# Fitting a nanobody to the surface of Cas6

The surface this nanobody covers is a stretch of β-strands and adjoining loops, where charged side chains lie among hydrophobic and aromatic ones. It belongs to a CRISPR-associated protein from Aquificaceae that contains a Cas6 C-terminal domain.

Target sequence: MPIRCSVCFVPEKPISPEVLKPKYVHGIFFSLLEEGLAERMHRGRVKPFALRFQRLMRAEEELDRFFLEVSFLQEELFPSFLSSLILRESQPTINGLSLRYLKKPYIKEENVKSYSRIYEEAQPRDTIVLDFLTPTSFKRGSFDYPLPEPRLIFRGLIRKWQIFSDLKIDLDLREVVDNHIHIAGAWIRTRKMELSDRAKFTGFTGRVVLYADVRKEAVLKWLNALAAFGEFAGVGRKTTMGFGAVRVGEPEPDEVSE

Starting nanobody: QVQLVESGGGLVQPGGSLRLSCAASGFPFPGYPPSAMGWFRQAPGQGLEAVAAINYNGRSTYYADSVKGRFTISRDNSKNTLYLQMNSLRAEDTAVYYCAAADLDLLPIIEAYQYWGQGTLVTVSS

All structures and binding changes here are computed, not measured. Each variant is built on the reference, the best design so far, and compared with it. Numbering runs sequentially along each chain, not by an antibody scheme.

## 1. What does Tyr32Asp do in CDR1?

Computed binding goes down sharply. Tyr32 lies against target Asp131, Leu133 and Arg247, whereas the variant cannot be placed reliably. Aspartate gives up the ring's packing surface and may also repel target Asp131.

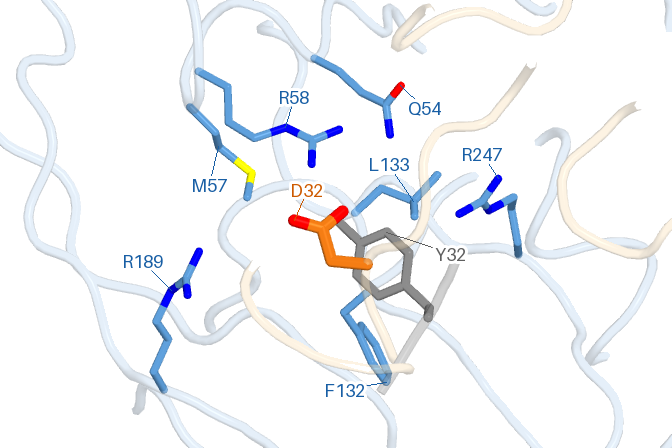
Tyr32Asp near target Leu133 and Arg247, with the old side chain gray, the new one orange and target residues blue. Throughout, dashed lines are the polar contacts of just the one model drawn; the discussion ignores those that don't recur across predictions.

## 2. How does Phe29Tyr/Pro33Tyr fare in CDR1?

It scores below the reference. Phe29 has no stable partner, while Tyr29 hydrogen-bonds to target Asp131 and touches Gly206 and Arg207. Tyr33 keeps its backbone bond to target Arg247 and adds a bond to the backbone of Glu250.

Elsewhere, binder Tyr32 leaves target Leu133, and binder Asp103 loses its salt bridge to target Arg55. Such rearrangements may outweigh the new hydrogen bonds.

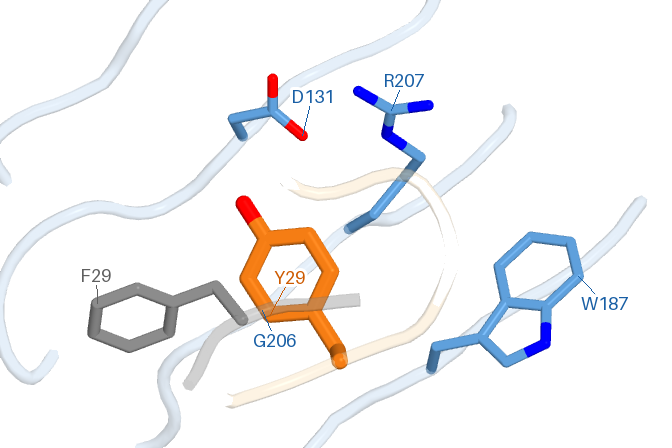
Phe29Tyr near target Asp131 and Arg207, with the old binder overlaid on the new pose.

## 3. What follows from Asp103Trp/Asp105Ile in CDR3?

The pair is predicted to be severely damaging. The aspartates form salt bridges with target Arg55 and Lys108, respectively, and the variant has no dependable pose. Hydrophobic replacements probably suit these basic neighbours poorly.

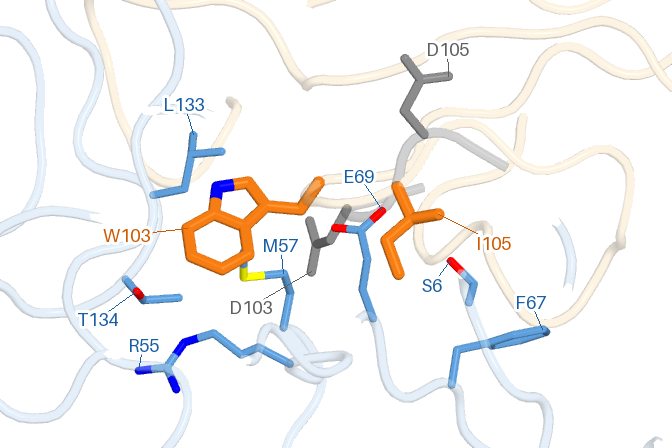
Asp103Trp/Asp105Ile with target Arg55, Met57 and Phe67.

## 4. Does Pro30Gly in CDR1 make a difference?

It is predicted to be tolerated, scoring about level with the reference, which stays. Pro30 has no consistent contact, and Gly30 only grazes target Trp187. Binder Asp103 trades its salt bridge to target Arg55 for packing on Met57, which binder Phe29 also reaches, so gains and losses may cancel.

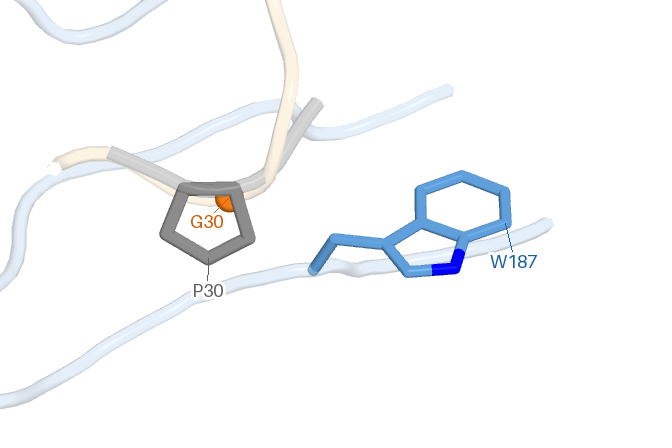
Pro30Gly beside target Trp187.

## 5. What happens with Leu104Phe/Asp105Ser in CDR3?

The variant scores far below the reference. Leu104 rests on target Arg52, Gln54 and Phe67, and Asp105 pairs with target Lys108, but their replacements cannot be positioned with confidence. Losing the charge pair is a plausible cause, though this variant cannot separate the substitutions.

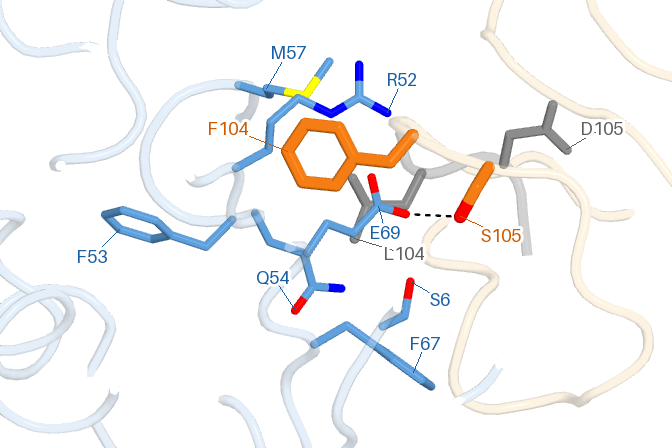
Leu104Phe/Asp105Ser with target Arg52, Gln54 and Phe67.

## 6. How does CDR3 respond to Asp105His/Tyr115Asp?

The predicted effect is strongly negative, and no trustworthy pose emerges. Tyr115 has no persistent contact in the reference, so suspicion falls on losing the acid that faces target Lys108. The new charge at binder position 115 could also contribute.

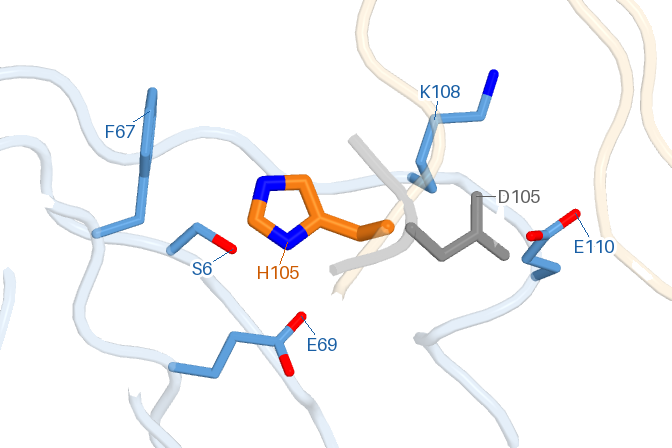
Asp105His near target Lys108 and Glu110.

## 7. What does Pro33Phe/Asp103Glu do across CDR1 and CDR3?

Computed binding goes up, and both substitutions enter the reference. Phe33 keeps proline's backbone bond to target Arg247. Where Asp103 forms a salt bridge with target Arg55, Glu103 hydrogen-bonds to the backbone of target Arg55, Leu56 and Met57, and its own backbone bonds to target Arg52.

Glutamate's extra methylene plausibly brings the carboxylate within reach of that loop's amides, although Phe33 may share the credit.

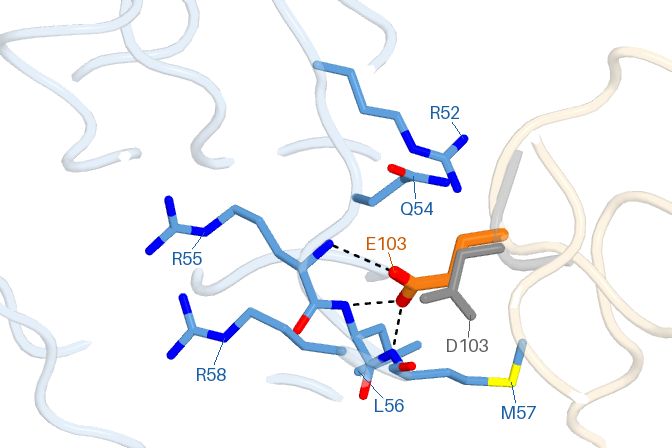
Asp103Glu beside target Arg52, Arg55, Leu56 and Met57.

## 8. Where does Tyr32Phe/Leu106Phe rank?

It scores below the reference. In CDR1, Tyr32 now lies on target Leu56 and Met57, whereas Phe32, lacking the hydroxyl, meets target Leu133. In CDR3, Phe106 retains leucine's contacts with target Ser6 and Phe67 but loses Tyr106. Either change in packing could be responsible.

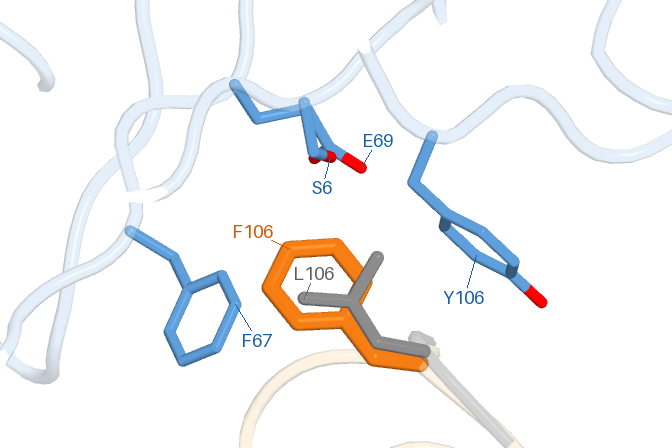
Leu106Phe with target Ser6, Phe67 and Tyr106.

## 9. What comes of Pro30Trp/Glu103Tyr?

Computed binding goes down steeply. In the reference, Pro30 touches target Trp187 and Glu103 holds the backbone around target Leu56; the variant finds no convincing placement. Tyrosine probably cannot reproduce the carboxylate's bonds, and tryptophan's bulk may add to the cost.

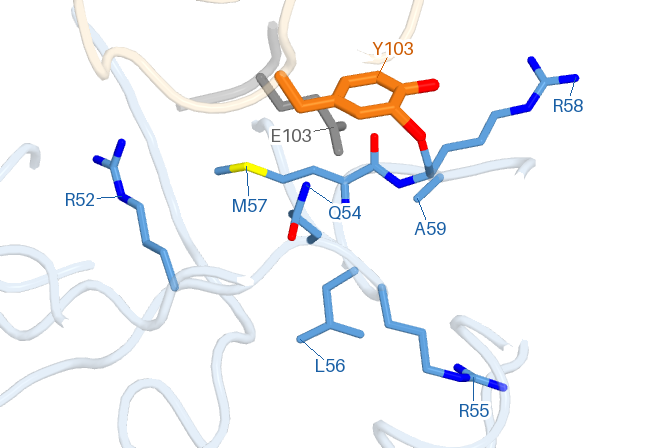
Glu103Tyr beside target Arg55, Leu56 and Met57.

## 10. How does Pro30Glu/Glu103Asp compare?

The predicted effect is negative. Glu30 merely brushes target Trp187, and neighbouring binder Gly31 loses its backbone bond to target Arg207. Asp103 still bonds to target Arg52 but misses the backbone of Arg55, Leu56 and Met57. This suggests that length matters as well as charge, though both sites are disturbed.

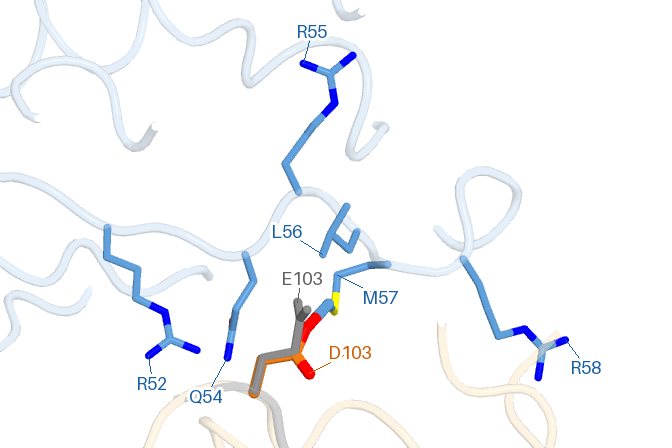
Glu103Asp with target Arg52, Arg55 and Met57.

## 11. What does Leu104Phe/Ile109Ala do in CDR3?

The pair is predicted to be advantageous and is carried forward. Phe104 keeps leucine's contacts with target Arg52, Gln54 and Phe67, and its broader ring also reaches Phe53 and Glu69. The smaller Ala109 leaves target Phe67 but stays on Tyr106, to which binder Glu111 now hydrogen-bonds.

Neither substitution is tested alone. Still, Phe104 fits here, which points to Asp105Ser as the trouble in variant 5, unless the ring needs room freed by Ala109.

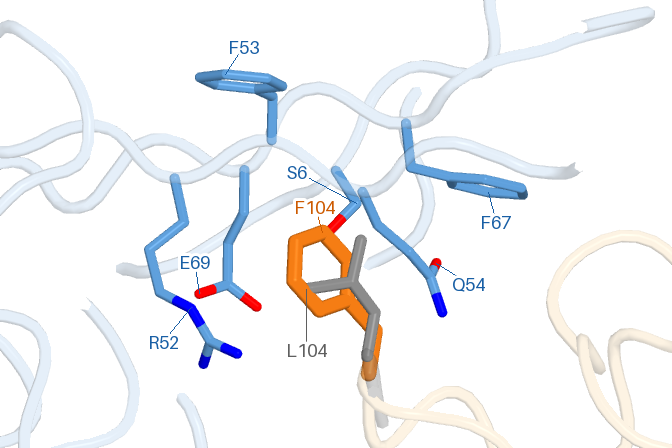
Leu104Phe among target Arg52, Phe53, Phe67 and Glu69.

## 12. What is the effect of Gln114Tyr, late in CDR3?

The variant scores above the reference and replaces it. Gln114 touches target Gln54, while Tyr114 lies against target Arg55, Leu63 and Arg65 and hydrogen-bonds to the Arg65 backbone. Binder Tyr113 also gains a backbone bond to target Arg65. Tyrosine seems suited to this patch because it combines hydrogen bonding with a flat face for leucine and arginine side chains.

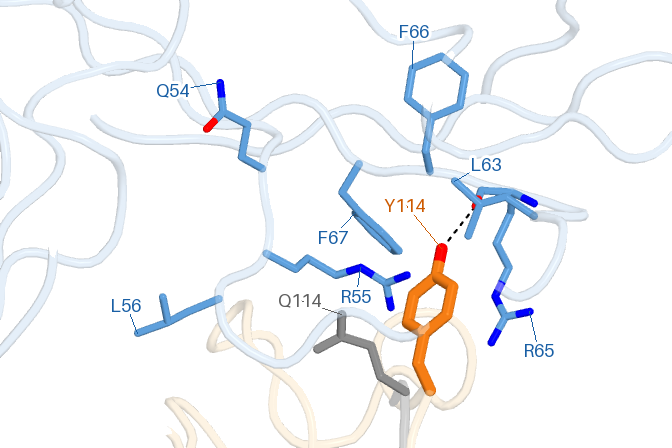
Gln114Tyr with target Arg55, Leu63 and Arg65.

## 13. How does CDR1 take Pro30Gln?

Computed binding goes down. Proline's packing on target Trp187 gives way to a glancing contact with Val256. Binder Tyr32 also leaves target Arg247, and binder Tyr56 loses its bond to target Glu231. Since glycine is tolerated in an earlier reference, the longer polar side chain may matter more than the lost rigidity.

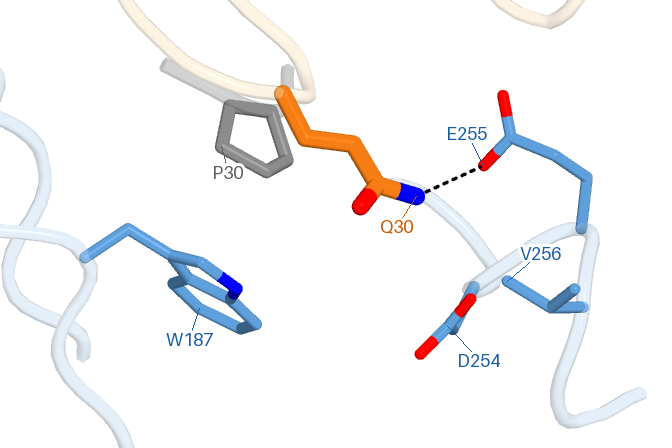
Pro30Gln near target Trp187 and Val256.

## 14. What happens with Tyr56Trp/Tyr114Trp?

The pair is predicted to be damaging. In CDR2, Trp56 still covers target Arg247 and Val248 but lacks tyrosine's hydrogen bonds to Glu231 and the Val248 backbone. In CDR3, Trp114 loses target Leu63 and the bond to the Arg65 backbone. Larger rings apparently do not repay the missing polar contacts.

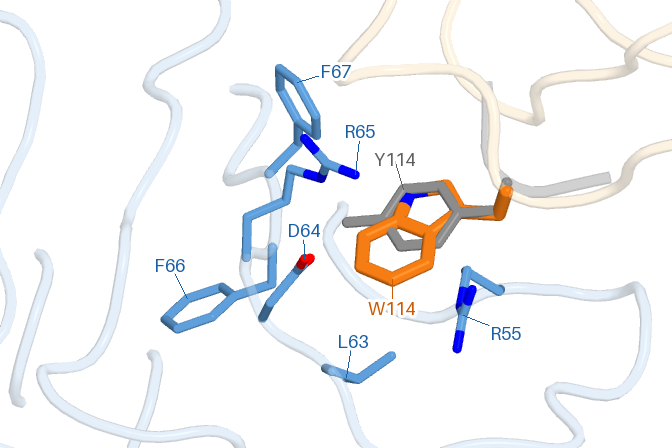
Tyr114Trp beside target Arg55, Leu63 and Arg65.

## 15. How does Gly58Glu/Ala112Leu fare?

It scores far below the reference, with no reliable pose. Gly58 in CDR2 has no regular partner, while Ala112 in CDR3 sits against target Phe67. Leucine may crowd that ring, or replacing glycine may strain CDR2; the contacts do not settle which.

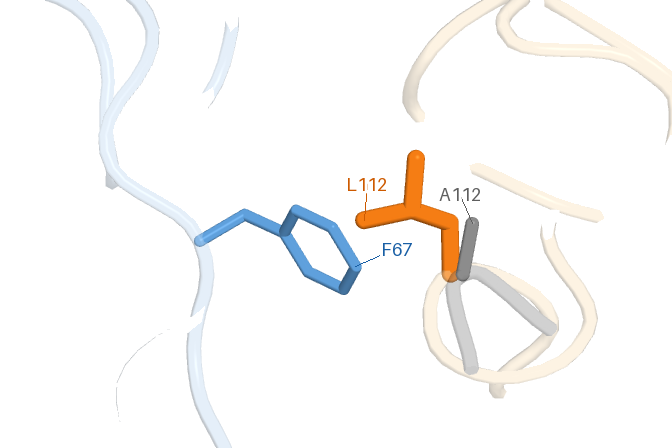
Ala112Leu beside target Phe67, with the variant overlaid on the earlier design's pose.

## 16. What does Pro34Phe do in CDR1?

The predicted effect is large and negative. Pro34 rests on target Met57, whereas Phe34 only skims target Arg247. Binder Val2 and Phe27 also lose target Met57, and binder Phe29 loses target Leu56. Proline may therefore hold CDR1 in a shape that lets its neighbours pack.

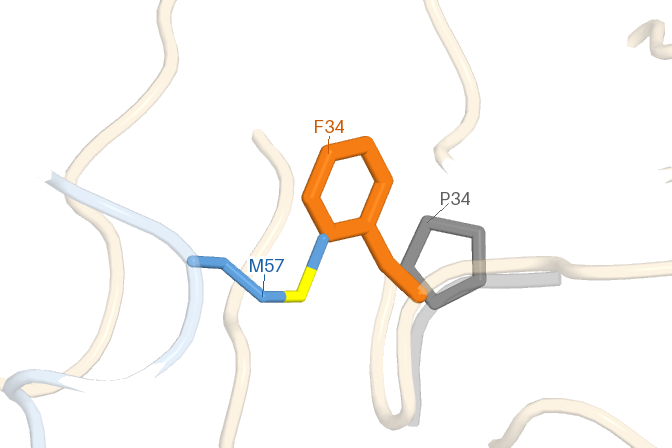
Pro34Phe with target Met57.

## What this target wants from a binder

The best design is variant 12, which carries Pro33Phe/Asp103Glu/Leu104Phe/Ile109Ala/Gln114Tyr. Its computed binding is far above that of the start, and its interface is predicted with confidence.

Final sequence: QVQLVESGGGLVQPGGSLRLSCAASGFPFPGYFPSAMGWFRQAPGQGLEAVAAINYNGRSTYYADSVKGRFTISRDNSKNTLYLQMNSLRAEDTAVYYCAAAEFDLLPAIEAYYYWGQGTLVTVSS

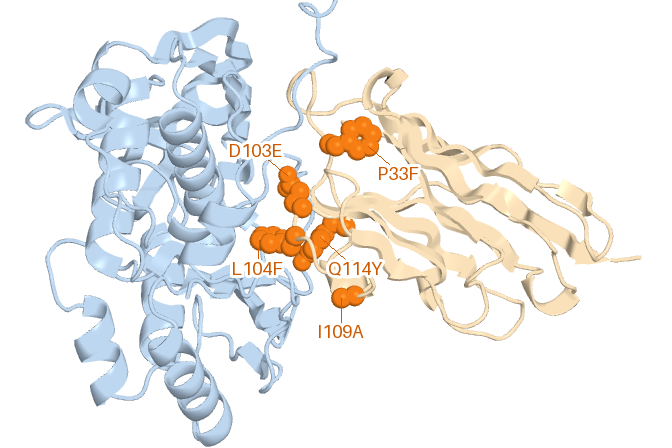
The whole final complex, with the target pale blue, the binder pale orange and side chains that differ from the start as orange spheres.

In CDR3, the predictions favor glutamate at 103, long enough to reach the target backbone at Leu56 and Met57, and aspartate at 105 opposite target Lys108. Around target Phe67 and Tyr106, they favor binder Phe104 and Leu106 with small alanines at 109 and 112. Several of these preferences rest on paired substitutions.

They also favor tyrosines that both pack and hydrogen-bond: binder 114 beside target Arg65, and binder 56 beside target Glu231 and Val248. In CDR1, the preference is for Tyr32 and Pro34 against target Met57, with a compact residue at binder position 30.

The predictions argue against removing the CDR3 acids, placing an acid at 32, or adding bulk at 34. A larger ring looks promising mainly where it extends packing while preserving the hydrogen bonds and loop shape around it.